# Tuning a minibinder against a YdhG-like protein

The target is a YdhG-like domain-containing protein from Dietzia timorensis, and the sequence used here may be just one domain of it. Its binding site is built mostly from strands and loops, which meet an 83-residue helical minibinder.

Target sequence: MAKPTTIDEYIAPLTPEQAESIEEFRRLGHSAVPDAEEAVKWGHPAIVHPRGTILFVFSAHAKHASIAFTPSTREHFDAQLTDYSTGKGSVKLPYTQEIPSALIKEMMSFRLREFEDDGVLWM

Starting binder: MNIRELIRLFREIERLMAELRGSEVAKLDEDAPVLYAAFDQAREDYEEMMRTGTPRAIRAFARYARRFHRALREYLAYLRRLQ

Computed backbone of the complex, before any changes:
Amino acid sequence: MAKPTTIDEYIAPLTPEQAESIEEFRRLGHSAVPDAEEAVKWGHPAIVHPRGTILFVFSAHAKHASIAFTPSTREHFDAQLTDYSTGKGSVKLPYTQEIPSALIKEMMSFRLREFEDDGVLWM
Amino acid sequence: MNIRELIRLFREIERLMAELRGSEVAKLDEDAPVLYAAFDQAREDYEEMMRTGTPRAIRAFARYARRFHRALREYLAYLRRLQ
Repeated sequence: MAKPTTIDEYIAPLTPEQAESIEEFRRLGHSAVPDAEEAVKWGHPAIVHPRGTILFVFSAHAKHASIAFTPSTREHFDAQLTDYSTGKGSVKLPYTQEIPSALIKEMMSFRLREFEDDGVLWM
Repeated sequence: MNIRELIRLFREIERLMAELRGSEVAKLDEDAPVLYAAFDQAREDYEEMMRTGTPRAIRAFARYARRFHRALREYLAYLRRLQ
């Protein structure tokens, strides 16, 4: 099977719980980013700004979903992420927990604003 | 930096990205996508510099590529310590 080039292709071989998580990030991304484009970058679903910039990426793993933002976005939400395992830009969301959809959407909106208003880049 | 030095900088960034893509430790690290997204931005700036040659495009690439190159080297050093 060829590597996926669309989010639908990425989702197709996933387990139901994996697929549900990716579809939710996808749904939230389109809700938070007007005219968002989709891509698969380096094997990961991505929401892309109409100007071509990757805004955030997400992926499914065996026991958790992951979403990655710029470090500036991820750090802005430090106080609200204390219950999650995080990296410099990533947040791990175990399938045993409900996705905190309102928080994730806030992070997506913040990432959009930092890009459009302040020109914040990856790094 | 002049354009020749910037071309060499981008080739060094590409070499380090190849190292990152070949790293088994990096495949397990969920922050690697941050570096991939940052590389995508650096490549777009590089291509614009090469296409136009304008001072603005040269400055944009030079500034971002230096920052990214430093961050990328630090990340790879971190990964090597995890082995």

One part of the target's site is polar, with H61, H64, S66, K92 and the stretch from G87 to S90. Another is greasier, with W42, I54, V57, P71 and the loop residues L121, W122 and M123. The binder lays helix 3 across this surface, helped by the preceding loop and by helix 4.

All structures and binding effects here are computed predictions, and none was measured in a lab. Each round mutates the best design so far, and only improvements carry forward.

## Round 1: D31E and Y64F

With D31E and Y64F, predicted binding drops. In binder helix 3, D31 hydrogen bonds to the target's backbone at K88, G89 and S90, and to the S90 side chain. The longer glutamate keeps most of this but loses the S90 backbone bond. In helix 4, F64 retains the tyrosine's contact with target L121 and adds W122 and M123. The lost bond is a plausible cause, though the mutations cannot be judged separately. Neither is kept.

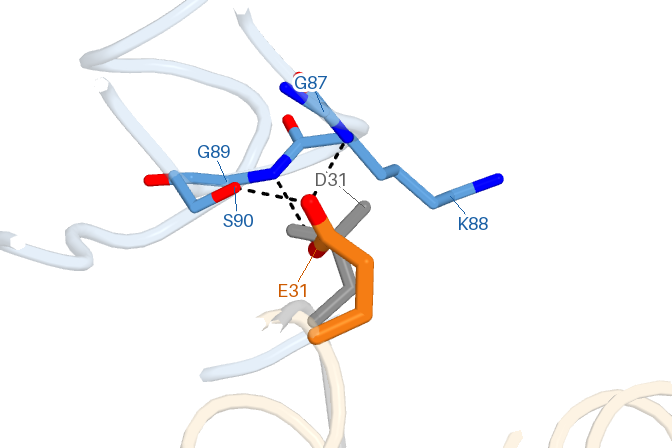
D31E beside target G87, K88, G89 and S90, with the old side chain gray, the new one orange and target residues blue. Throughout, dashed lines are the polar contacts of just the one model drawn; the discussion ignores those that don't recur across predictions.

## Round 2: A38D and Q41E

Our model suggests that A38D with Q41E severely hinders recognition of the target. These helix 3 positions originally rest against target M123 and L121, respectively, but the variant cannot be placed reliably. Putting acids against greasy side chains may cost too much in lost hydration, although either mutation could be responsible. The starting design stays.

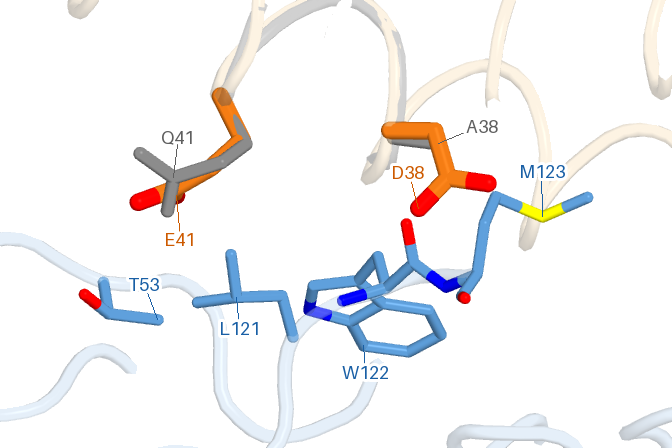
A38D and Q41E laid onto the earlier design's pose, near target T53, L121, W122 and M123.

## Round 3: A71R

Carrying A71R, the binder is predicted to hold the target about as well as before. Alanine at this helix 4 position only grazes target M123, while arginine is long enough to lie against it. The added contact brings no clear benefit, so alanine remains.

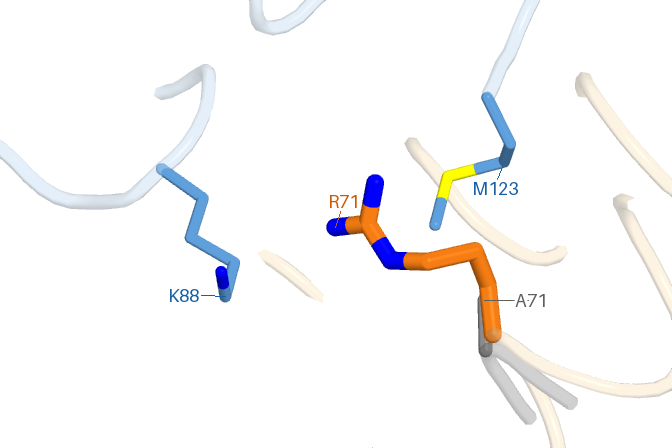
A71R with target K88 and M123.

## Round 4: L35Y

The L35Y variant is expected to bind more tightly than the best design so far. Leucine in helix 3 hardly reaches target M123, whereas tyrosine settles against it. Aromatic rings pair well with methionine's flexible, sulfur-containing side chain, which may explain the gain. L35Y carries forward.

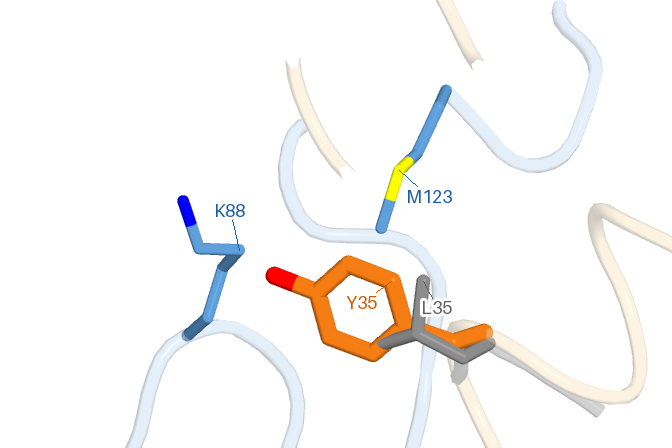
L35Y with target K88 and M123.

## Round 5: D31Y

Given D31Y, computed binding falls sharply. The aspartate sits against target G87 and K88 and accepts hydrogen bonds along K88 to S90, while the tyrosine variant has no dependable bound arrangement. A compact carboxylate suits a run of backbone NH groups, and a bulky, neutral ring probably cannot take its place. D31 stays.

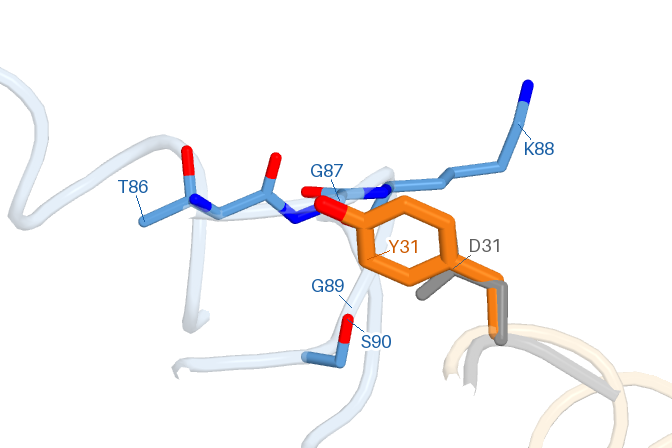
D31Y laid onto the earlier design's pose, beside target T86 through S90.

## Round 6: R67E

Our model suggests that R67E has little effect on recognition. The helix 4 arginine leans on target M123 and hydrogen bonds to its backbone, whereas glutamate makes no consistent contact with the target. That bond appears dispensable, perhaps because water can replace it at little cost. The mutation is not adopted.

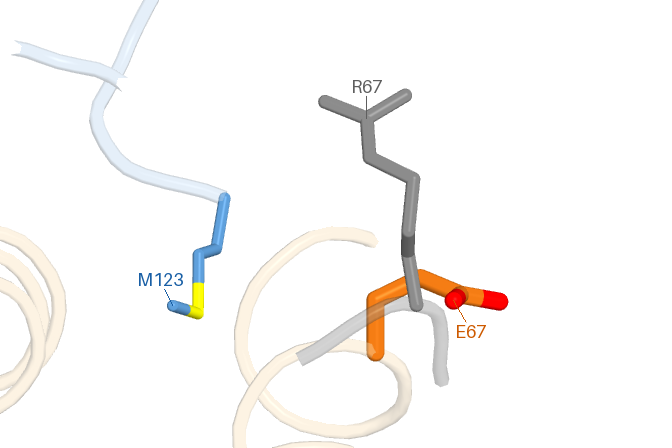
R67E near target M123.

## Round 7: A37F

With A37F, the modelled interaction roughly matches that of the best design so far. The helix 3 alanine touches target W42 and W122. Phenylalanine keeps W122 and trades W42 for K41, I54 and V57. Elsewhere, binder P33 leaves target V57, and binder Y64 loses a hydrogen bond to the backbone of target W122. Gains and losses may cancel, and A37 stays.

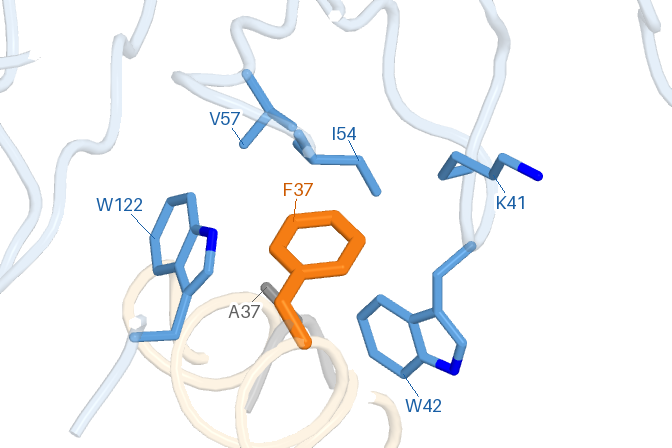
A37F among target K41, W42, I54, V57 and W122.

## Round 8: A71L

The prediction for A71L is binding on par with the best design so far. In the current design, binder A71 already contacts target M123, and leucine does the same. As with arginine earlier, a larger side chain here seems to offer nothing extra, so it is not kept.

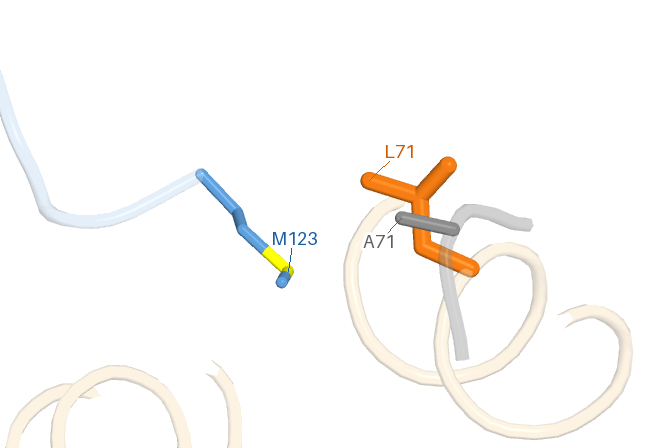
A71L beside target M123.

## Round 9: Q41D

With Q41D, predicted binding rises substantially. Glutamine in helix 3 simply rests on target L121. Aspartate keeps that contact, adds packing against W122 and hydrogen bonds to the W122 backbone. Meanwhile, binder Y64 switches its hydrogen bond from the backbone of target W122 to that of M123.

The short carboxylate seems well placed to secure this loop. An acid is evidently acceptable here, so the trouble in round 2 probably comes from A38D or from glutamate's extra length. Q41D joins L35Y.

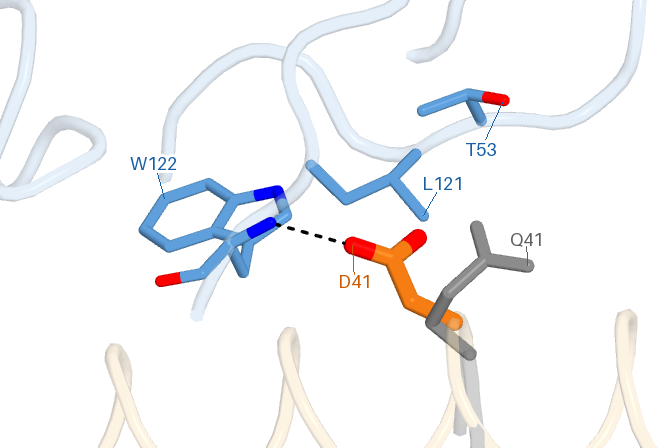
Q41D with target T53, L121 and W122.

## Round 10: F68I

Our model suggests that F68I hinders recognition. Both side chains reach target M123 from helix 4, but with isoleucine, binder V34 loses its contact with target G89. A flat ring may support the methionine, and the seating of helix 3, better than a branched chain does. F68 is retained.

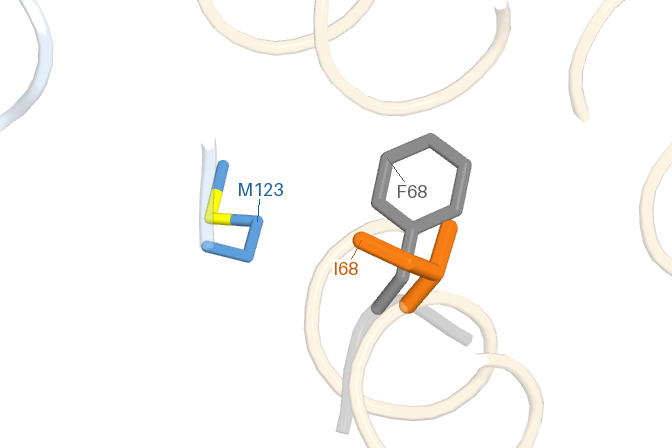
F68I beside target M123.

## Round 11: V34F

Carrying V34F, the binder forms a much weaker predicted interaction. Valine in helix 3 nestles among target P71, G89 and W122. Phenylalanine keeps P71 and W122 but exchanges G89 for K88 and M123. Binder D31, P33 and Y35 also lose their respective contacts with target G87, V57 and M123. The ring appears too large for the space and likely pushes its neighbors out of place. V34 stays.

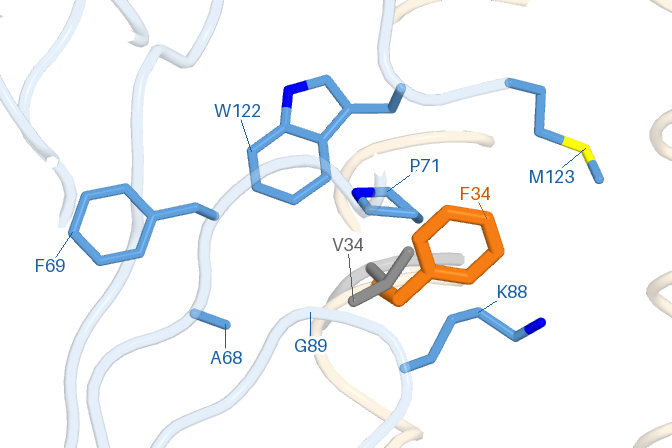
V34F among target A68, F69, P71, K88, G89, W122 and M123.

## Round 12: E30L

The E30L variant is expected to bind about as tightly as the best design so far. From the binder loop before helix 3, glutamate touches target H61, H64 and K92 and hydrogen bonds to H64 and S66. Leucine lies against H61, S66 and K92 without those bonds, and binder A37 shifts from target I54 to W42. Nonpolar packing may make up for the missing bonds. The mutation is not kept.

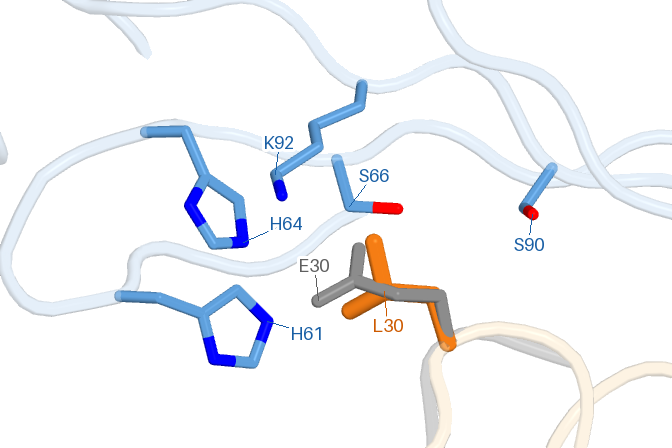
E30L with target H61, H64, S66, S90 and K92.

## Round 13: P33A and A38Y

Given P33A and A38Y, computed binding drops steeply. In helix 3, P33 normally meets target H44 and V57, while A38 tucks against W122 and M123. The variant yields no trustworthy placement. Tyrosine may crowd a spot suited to a methyl group, or losing proline may loosen the start of the helix, but the pair leaves this unresolved. Both are discarded.

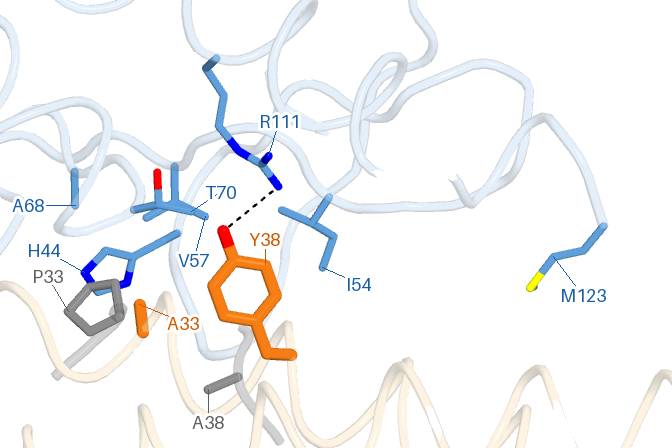
P33A and A38Y with target H44, I54, V57, A68, T70, R111 and M123.

## Round 14: Y64E

Our model suggests that Y64E impairs recognition. The helix 4 tyrosine lies against target L121 and M123 and hydrogen bonds to the M123 backbone. Glutamate retains only L121, and binder E30 and A71 lose touch with target H61 and M123, respectively. Tyrosine's combination of a greasy ring and a polar tip probably suits this loop better than a flexible acid. Y64 stays.

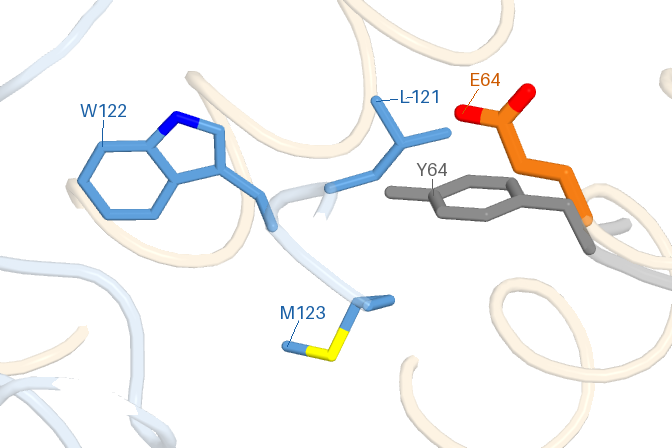
Y64E beside target L121, W122 and M123.

## Round 15: V34G

With V34G, the modelled interaction is far weaker than that of the best design so far. Valine's packing with target P71, G89 and W122 gives way to a faint brush with W122 and M123. Binder Y35 gains a hydrogen bond to target K88, while binder A71 leaves M123. Glycine likely opens a cavity and may destabilize the helix. Together with V34F, this points to a narrow size preference, and valine remains.

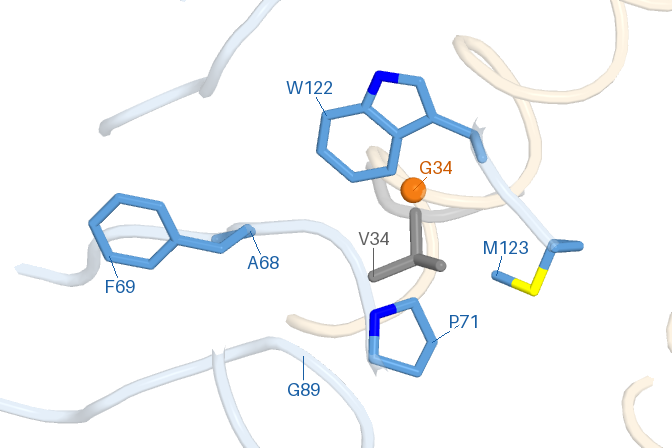
V34G among target A68, F69, P71, G89, W122 and M123.

## Round 16: A37W

The prediction for A37W is much looser binding. Binder A37 now sits against target I54 and W122. Tryptophan contacts K41, W42 and I54 and hydrogen bonds to the K41 backbone, but gives up W122. Binder P33 and V34 also lose target V57 and G89, respectively. Phenylalanine is tolerated in an earlier design, so the larger ring may exceed the available room. A37 is retained.

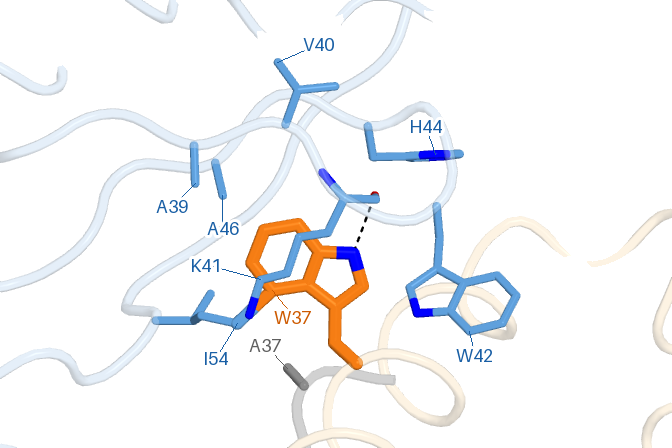
A37W with target A39, V40, K41, W42, H44, A46 and I54.

## Round 17: R21Q and E30D

With R21Q and E30D, predicted binding rises. In helix 1, arginine only skims target W42, while glutamine rests against it. In the binder loop, D30 keeps glutamate's hydrogen bond to target H64, swaps the S66 bond for one to H61 and forms a salt bridge with K92. Binder P33 loses contact with target H44.

The shorter acid may fit this polar patch better, but neither mutation is tested alone, so neither can claim the gain. Both carry forward.

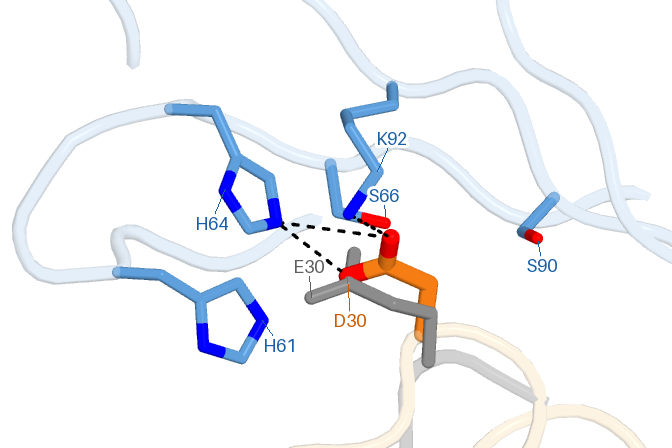
E30D with target H61, H64, S66, S90 and K92.

## Round 18: D30W

Our model suggests that D30W greatly hinders recognition. Tryptophan touches target H61, H64 and K92, but the aspartate's hydrogen bonds and salt bridge vanish, and binder Y35 loses a contact with target K88. Since leucine can stand in for glutamate here, bulk probably matters alongside the lost charge. D30 stays.

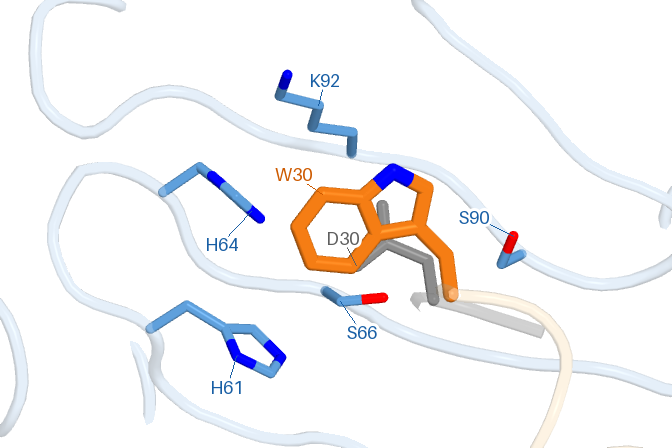
D30W with target H61, H64, S66, S90 and K92.

## The final design

The best design overall carries R21Q, E30D, L35Y and Q41D. It is predicted to bind far better than the start, and its interface is modelled with confidence.

Final binder: MNIRELIRLFREIERLMAELQGSEVAKLDDDAPVYYAAFDDAREDYEEMMRTGTPRAIRAFARYARRFHRALREYLAYLRRLQ

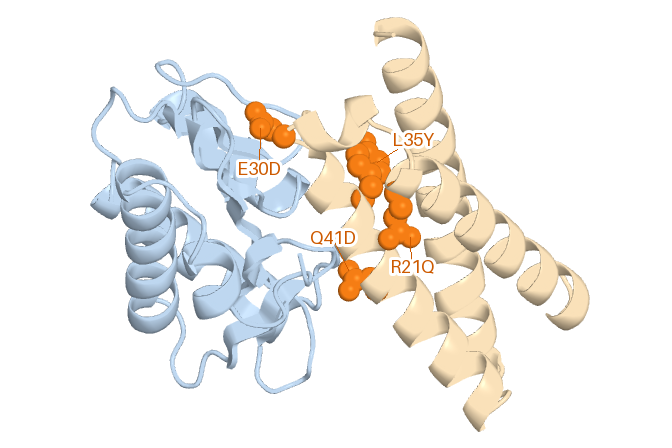
The final complex, with the target pale blue, the binder pale orange and side chains that differ from the start as orange spheres.

## What this target wants

The predictions favor short acids at the binder's polar anchors. D31 engages the target's backbone from K88 to S90, and D41 engages the backbone of W122. Binder D30 faces target H61, H64 and K92, though its advantage over glutamate is seen only together with Q21.

Between these anchors, the predictions favor a close fit along helix 3, above all valine at position 34. Alanine suffices at 37, and P33 and A38 are best left alone, although the evidence for those two comes from paired mutations. Around target M123, the preferred binder residues are the aromatics Y35, Y64 and F68. Binder positions 67 and 71 are indifferent to the substitutions tried.

The predictions argue most strongly against tryptophan at binder position 30 or 37, tyrosine at 31, and either phenylalanine or glycine at 34. A large side chain can pick up new contacts on this target and still lower predicted binding if its neighbors lose theirs.